Client: The target is peptide deformylase from Alphaproteobacteria: MRGGRKGCGAGTPPAGVFWEQRRGRRIAICGRLDYVKGMTKRTILIHPDPRLKAIAAAVEDSGDDLRALAEDMLETMYHAPGIGLAAPQIGIGQRLIVMDCVKEEGEAPRPLAMLNPRVIAASDETSVYEEGCLSIPDQYADVTRPAEVEVAWMDVDGSAKSEVFTGLWATCVQHEIDHLDGKLFIDYLKPLKRQMITRKMQKLKRELARP

The starting nanobody is: QVQLQESGGGLVQAGGSLTLSCAVSGLTYRINFMGWFRQAPGKEREFVAAINTFLDRTYYTDSVKGRFTISRDNAKNTVFLQMNSLKPEDTAVYYCAAKYFSNFESPYSPKNYDYWGQGTQVTVSS

Predicted starting complex, target first:
Amino acid sequence: MRGGRKGCGAGTPPAGVFWEQRRGRRIAICGRLDYVKGMTKRTILIHPDPRLKAIAAAVEDSGDDLRALAEDMLETMYHAPGIGLAAPQIGIGQRLIVMDCVKEEGEAPRPLAMLNPRVIAASDETSVYEEGCLSIPDQYADVTRPAEVEVAWMDVDGSAKSEVFTGLWATCVQHEIDHLDGKLFIDYLKPLKRQMITRKMQKLKRELARP
Amino acid sequence: QVQLQESGGGLVQAGGSLTLSCAVSGLTYRINFMGWFRQAPGKEREFVAAINTFLDRTYYTDSVKGRFTISRDNAKNTVFLQMNSLKPEDTAVYYCAAKYFSNFESPYSPKNYDYWGQGTQVTVSS
């Protein structure tokens, strides 16, 4: 944790942001490791990475460790920024996803954390959304998916939940569940386009590895 | 609310340079991209350049690469578009735009931007 977060005063925001000042949970992420429990920004893996193609293991029990992981994932998602993140994207092979697809200014955020999410019903009607992925930066493509899905999951408190999702939420939850099965949105594209994107990501990873 | 105000447009000779500015107010933590779009008469609004405000990663349409540079000044809440080696084909109304969230919504499409400035005219004479 560097002075960037510590120096998050009103007068000089961190590089790459127009706003700042996080106290409570936001300011705490400038602190020490034992000071910022559940607020640690995680590194998002970039395609290709074998961990993105692995099938994530089911979670048997909820608990404080999984709640803390979900909080880390939400913070990582918001900072990126994104509207969804799956645990494999930060190198954790467990069936946990987080989302917040609220876009309207003035609406309260709706962070969701889902253990063992699964689609239990899907509409015959489909919709097409332009999708992107935090693990595939700067690449976007149209993907066709069921327009509505019912998803069942376990909350981080251990309670069983289900909900019917539509619109952007439906696309997002299906995208994140795919990550748990080693599927990326580019797997829906024609092979040549998928290869082009993969080559671009390999080039990006080489660039990021340079000092 | 987020408000955007462009300035710096005008008339310039081909081969010349111009700097556009976009003053930004009312920012929230969920704004993650700032972009420049342009619209020539009778054409659709098209992507010119964008910057990711967290990563300082920049994006350009092919026809402006090497000639245009997008940048920002957080201290003044201002985004700039430096336009060099201008061509008559660059004549258009230039718009500044801002968008929330990035991982499902391309920065290249105007439909994905939530806030827009009023536009500033750039005219490049031959």

Consultant: Every structure and binding effect discussed here is computed rather than measured.

Client: The first mutant is Asn103Phe/Phe104Gly, in sequential numbering. In the binder's CDR3, Asn103 hydrogen-bonds to the target backbone, while Phe104 nestles among target Ile83, Glu131, Thr171, Cys172 and His175. True or false: these swaps strengthen binding.

Consultant: False; predicted binding gets weaker, and the start remains the baseline. No reliable pose emerges. Losing both a hydrogen-bonding amide and a pocket-filling ring probably hurts, though their shares can't be separated.

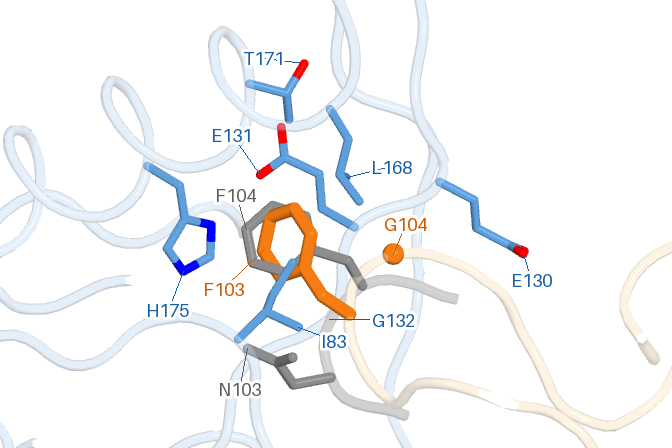
Asn103Phe/Phe104Gly, with old side chains gray, new ones orange, and target residues including Ile83, Gly132 and His175 blue. Here and below, any dashes link polar atoms that lie close in one sampled model; the discussion ignores those that don't recur across predictions.

Client: Binder Phe101 rests against target Gly82, Ile83 and Lys103, and binder Tyr115 hydrogen-bonds to target Glu105. What's the predicted effect of Phe101Trp/Tyr115Val?

Consultant: Negative, so neither swap is kept. The pose is uncertain, but valine cannot make that hydrogen bond, and tryptophan may crowd the target loop.

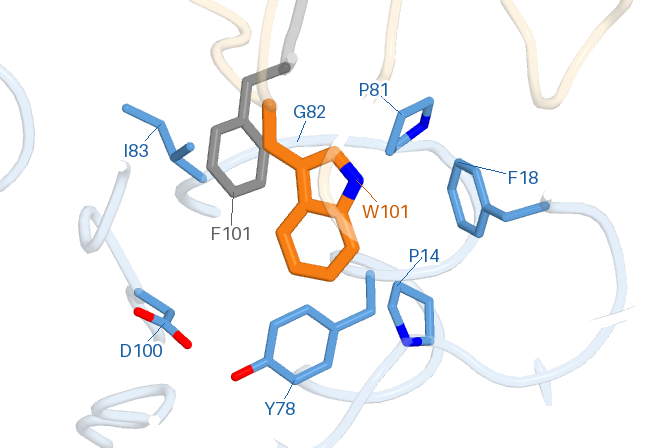
Phe101Trp beside target Pro81, Gly82 and Ile83.

Client: Phe104Gly/Tyr108Phe changes the pocket ring and a binder tyrosine lying against target Tyr140. Better binder, worse binder, or equivalent?

Consultant: A worse binder in the predictions, with no dependable pose, so the baseline stands. Tyr108Phe removes only a hydroxyl, which makes the pocket emptied by Phe104Gly the likelier cause.

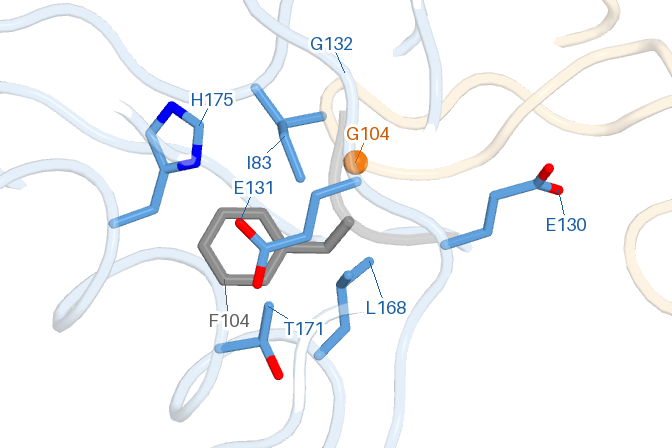
Phe104Gly amid target Ile83, Thr171 and His175.

Client: Binder Tyr29 in CDR1 grazes target Pro109, and binder Ser109 in CDR3 just reaches target Glu130. What happens to affinity with Tyr29Asp/Ser109Arg?

Consultant: Predicted affinity rises sharply, and this becomes the baseline. Arg109 forms salt bridges with target Glu130 and Asp142, whereas Asp29 only brushes target Arg26. The binder repositions, gaining a backbone hydrogen bond from Phe104 to target Gly132 but losing its Arg30 salt bridge and Tyr108 packing. A long, positive side chain reaching neighboring carboxylates probably explains the gain.

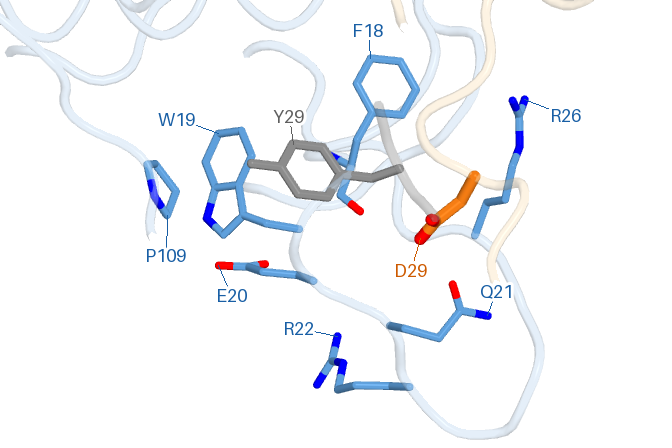
Tyr29Asp near target Arg26 and Pro109.

Client: In the binder's CDR2, Leu55 has no lasting contact and Arg57 pairs with target Asp138. Is Leu55Arg/Arg57Lys expected to enhance or reduce affinity?

Consultant: It's expected to enhance it, and both swaps join the baseline. In an adjusted pose, Lys57 keeps the salt bridge and Arg55 also pairs with Asp138. Extra positive charge seems to suit this acidic loop residue.

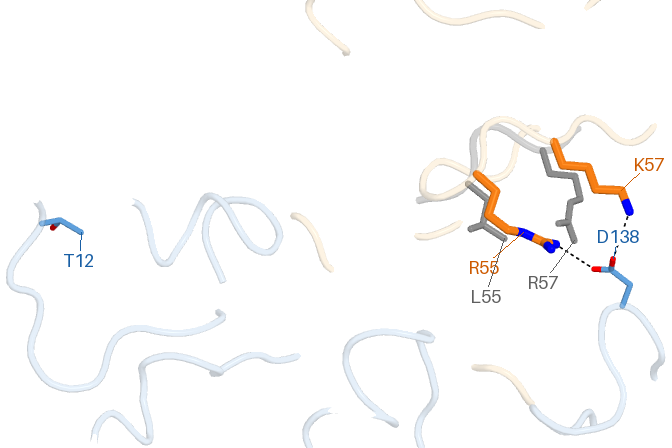
Leu55Arg/Arg57Lys with target Thr12 and Asp138.

Client: Binder Phe104 occupies its pocket, and binder Glu105 forms a salt bridge with target Lys103. Estimate whether Phe104Tyr/Glu105Trp improves, impairs or maintains binding.

Consultant: It likely impairs binding severely, so it's dropped. No trustworthy pose is predicted. The pocket may not accommodate a hydroxyl, or tryptophan may be too bulky next door.

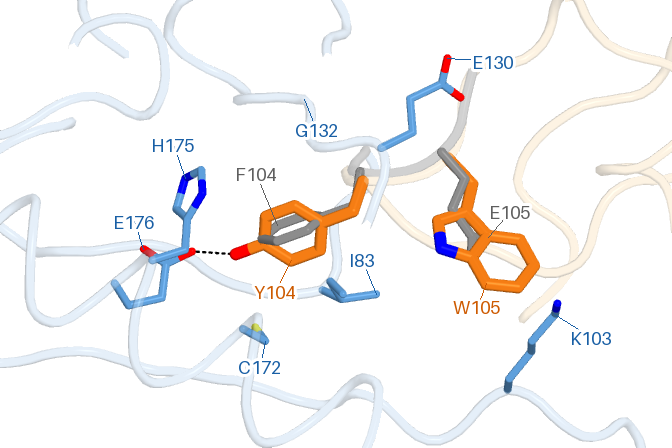
Phe104Tyr/Glu105Trp among target Ile83, Lys103 and His175.

Client: Binder Thr28 skims target Glu105, and binder Phe101 now lies along target Pro81, Gly82 and Ile83. True or false: Thr28Asn/Phe101Tyr strengthens binding.

Consultant: False; predicted binding is essentially unchanged, and so is the baseline. Although the pose moves, Tyr101 covers the same residues, and Asn28 finds no stable partner. The added hydroxyl apparently offers little.

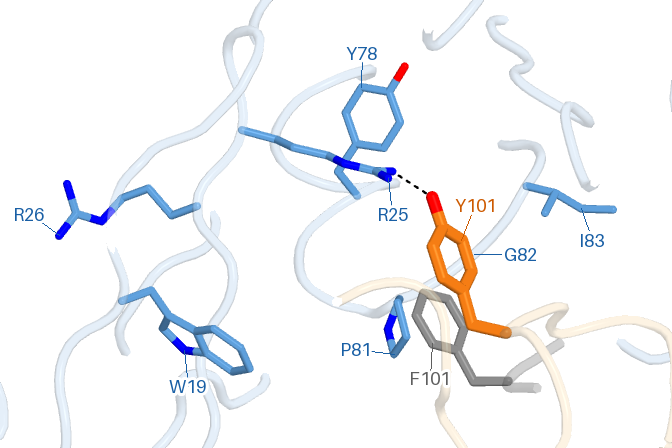
Phe101Tyr beside target Pro81, Gly82 and Ile83.

Client: Binder Asp29 lightly touches target Trp19, and binder Arg30 grazes target Glu107 and Pro109. What's the effect of Asp29His/Arg30Tyr?

Consultant: Neutral, as modelled, so neither is carried forward. The binder resettles with His29 against target Ala15 and Tyr30 against target Arg32. The extra packing brings no evident benefit, and the contacts don't say why.

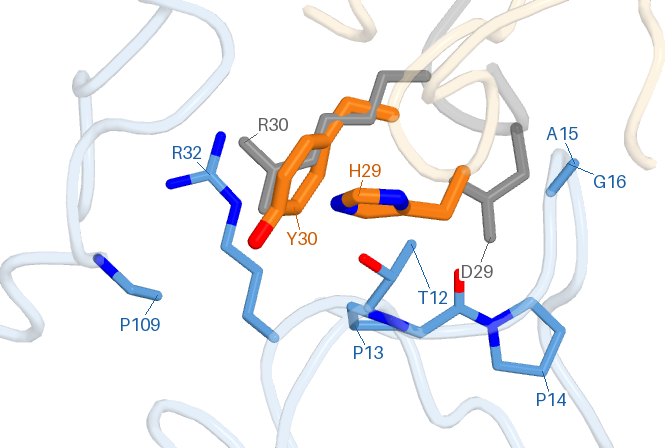
Asp29His/Arg30Tyr near target Ala15, Arg32 and Pro109.

Client: Arg30Trp/Tyr100Gln replaces that same arginine and a CDR3 tyrosine leaning on target Lys103. Better binder, worse binder, or equivalent?

Consultant: A far worse binder by prediction, and it's set aside. Trp30 meets target Arg22 and Arg23, and Gln100 hydrogen-bonds to the Lys103 backbone. However, the altered pose loses the Phe104 backbone bond and a salt bridge from binder Asp114 to Lys103. The new contacts may pull the binder out of a better arrangement.

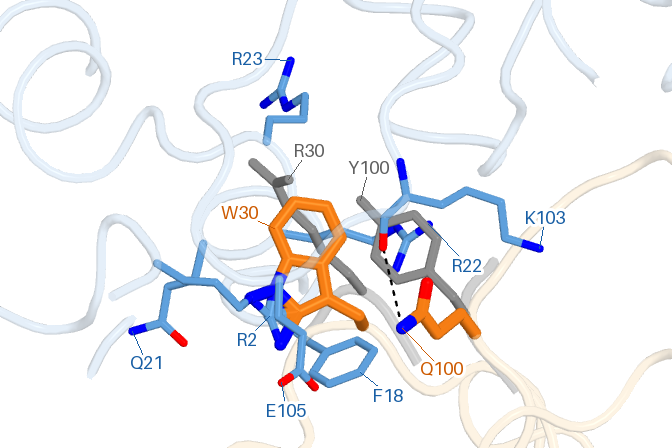
Arg30Trp/Tyr100Gln with target Arg22, Arg23 and Lys103.

Client: Binder Tyr100 leans on target Lys103, while binder Ser106 hydrogen-bonds to target Glu130 and touches Tyr140. What happens to affinity with Tyr100Gly/Ser106Asn?

Consultant: Computed affinity falls steeply, with no convincing pose, and the baseline holds. Asparagine may not fit where the small serine bonds, or glycine may loosen CDR3. This pair alone can't tell us which.

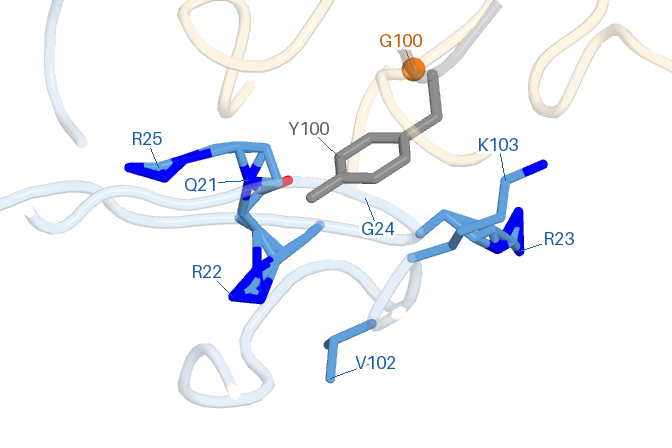
Tyr100Gly laid onto the baseline's pose, near target Val102 and Lys103.

Client: Asp29Ser/Tyr100Gly removes the same ring from target Lys103 and changes the aspartate brushing target Trp19. Is it expected to enhance or reduce affinity?

Consultant: It's expected to do neither, so the baseline stays. Ser29 has no persistent contact, Gly100 hardly reaches Lys103, and binder Tyr115 loses its hydrogen bond. Since glycine is tolerated here, Ser106Asn becomes the main suspect in the previous mutant.

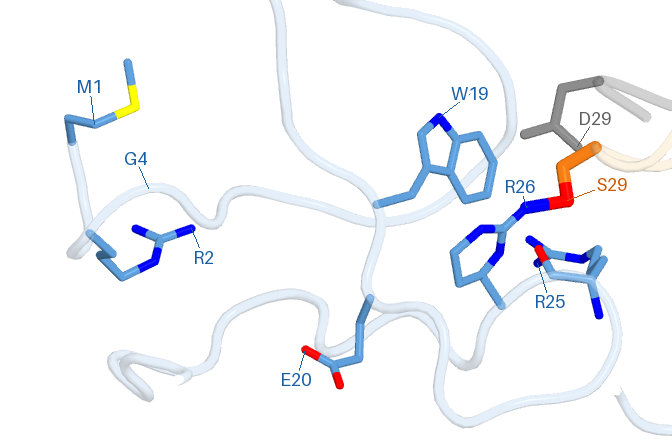
Asp29Ser near target Trp19, Glu20 and Arg26.

Client: Asp29Ile/Arg109Asn changes that lightly engaged aspartate and the arginine bridging target Glu130 and Asp142. Would you estimate that it improves, impairs or maintains binding?

Consultant: It likely impairs binding greatly and isn't kept. In the shifted model, Asn109 scarcely reaches Glu130 and the salt bridges vanish. Binder Ile29 only grazes the target's Ile29, Cys30 and Glu105. Binder position 29 tolerates histidine and serine, so losing the arginine is the more plausible cause.

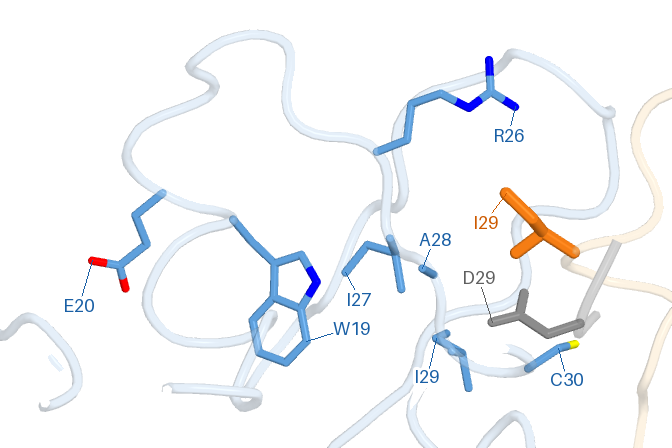
Binder Asp29Ile near the target's Trp19, Ile29 and Cys30.

Client: In the binder's CDR1, Asp29 has only its faint contact with target Trp19, and Phe33 has no regular partner. True or false: Asp29Ser/Phe33Val strengthens binding.

Consultant: False; modelled binding stays about level, leaving the baseline in place. Neither new residue engages the target. Some binder Phe101 packing and the Asp114 salt bridge disappear, suggesting those contacts are dispensable.

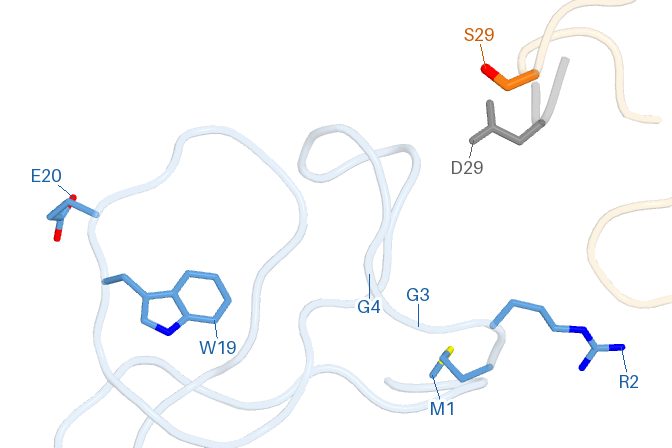
Asp29Ser with target Arg2, Trp19 and Glu20.

Client: Binder Tyr100 sits against target Lys103, and binder Ser102 just touches target Ile83. What's the predicted effect of Tyr100Gln/Ser102Phe?

Consultant: Negative, and strongly so; the baseline stands. Phe102 settles against target Pro81 and Leu134, but the binder moves, losing the Lys57 salt bridge and some Phe101 packing even as Asn103 gains hydrogen bonds. The bulky ring may displace the loop. Still, both mutants carrying Tyr100Gln fare badly, so glutamine could contribute even though glycine is tolerated.

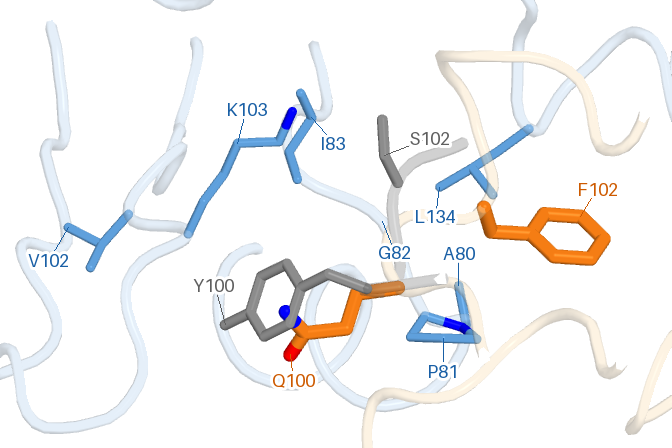
Tyr100Gln/Ser102Phe among target Pro81, Lys103 and Leu134.

Client: Thr28Arg/Phe101Asn changes the threonine skimming target Glu105 and the ring covering target Pro81 through Ile83. Better binder, worse binder, or equivalent?

Consultant: Equivalent in the predictions, so it isn't adopted. With the pose readjusted, Arg28 makes no lasting contact and Asn101 retains only Pro81. An aromatic ring at 101 appears optional.

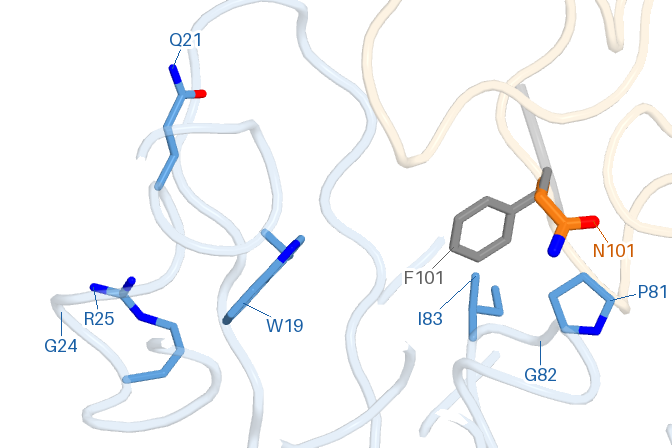
Phe101Asn beside target Pro81, Gly82 and Ile83.

Client: Binder Asn103 touches target Gly82 and Leu134 and bonds to the Ile83 backbone, with binder Phe104 in the adjoining pocket. What happens to affinity with Asn103Tyr/Phe104Ser?

Consultant: Predicted affinity falls a long way, no credible pose emerges, and the baseline is retained. Serine is probably too small and polar for the pocket, and tyrosine may not reproduce the amide's fit.

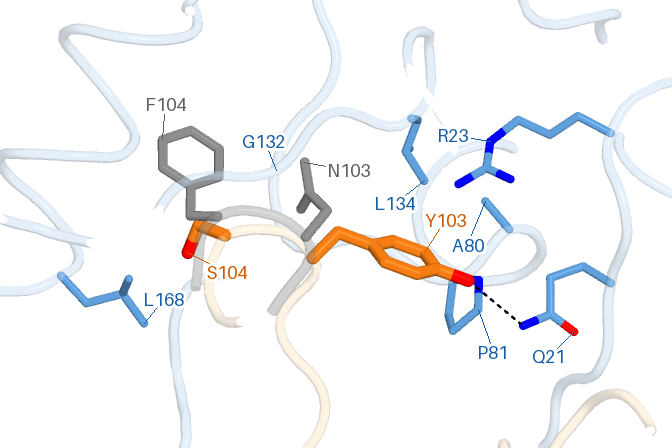
Asn103Tyr/Phe104Ser near target Gly132, Leu134 and Leu168.

Client: Binder Phe54 in CDR2 rests on target Pro81, and binder Glu105 pairs with target Lys103. Is Phe54Pro/Glu105Gly expected to enhance or reduce affinity?

Consultant: It's expected to enhance it, making this the baseline. Both old contacts go, but Gly105 makes a backbone-to-backbone hydrogen bond with target Glu130. In the new pose, Asn103 hydrogen-bonds to target Gly132, Phe104 trades its bond there for packing, and binder Leu27 meets target Glu105. Glycine's flexibility may let CDR3 seat better, though Pro54 could help indirectly.

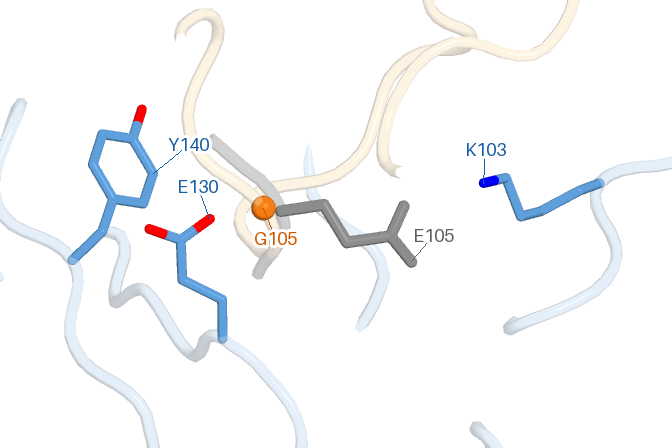
Binder Glu105Gly with target Lys103, Glu130 and Tyr140.

Client: Which design comes out best overall?

Consultant: The one carrying Tyr29Asp/Phe54Pro/Leu55Arg/Arg57Lys/Glu105Gly/Ser109Arg. It's predicted to bind far better than the start, with a confidently modelled interface.

Its sequence is: QVQLQESGGGLVQAGGSLTLSCAVSGLTDRINFMGWFRQAPGKEREFVAAINTPRDKTYYTDSVKGRFTISRDNAKNTVFLQMNSLKPEDTAVYYCAAKYFSNFGSPYRPKNYDYWGQGTQVTVSS

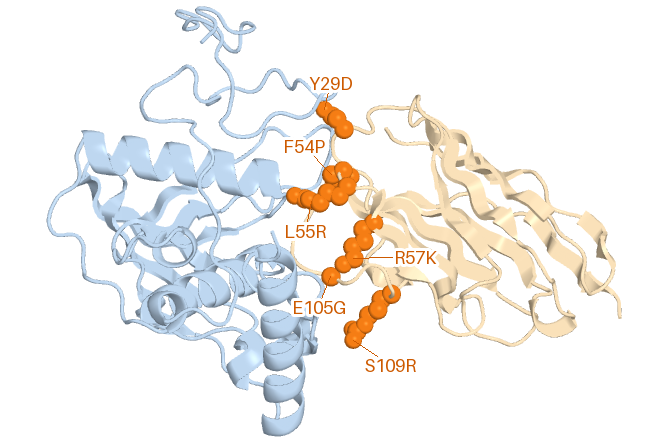
The whole final complex, with the target pale blue, the binder pale orange and side chains that differ from the start as orange spheres.

Client: So what does this target want from a binder?

Consultant: The predictions favor a CDR3 anchored by phenylalanine at 104, in the pocket lined by target Ile83, Leu168, Thr171, Cys172 and His175. Beside it, they favor asparagine at 103 to bond with the target backbone, and probably glycine at 105 for a close approach.

They also favor positive charge facing the target's acids: arginine at 109 for Glu130 and Asp142, and a basic residue at 57 for Asp138. Binder Arg55 ends up bonding to the backbone of target Ala80, and a small hydroxyl side chain at 106 seems to suit target Glu130.

Binder positions 28, 29 and 101 accept several substitutions, and extra CDR1 packing brings no reliable gain. The predictions argue against replacing Phe104, removing the charge at 109, adding bulk at 102, 103, 105 or 106, and placing glutamine at 100. Because the swaps come in pairs, each of these single-position preferences remains an inference.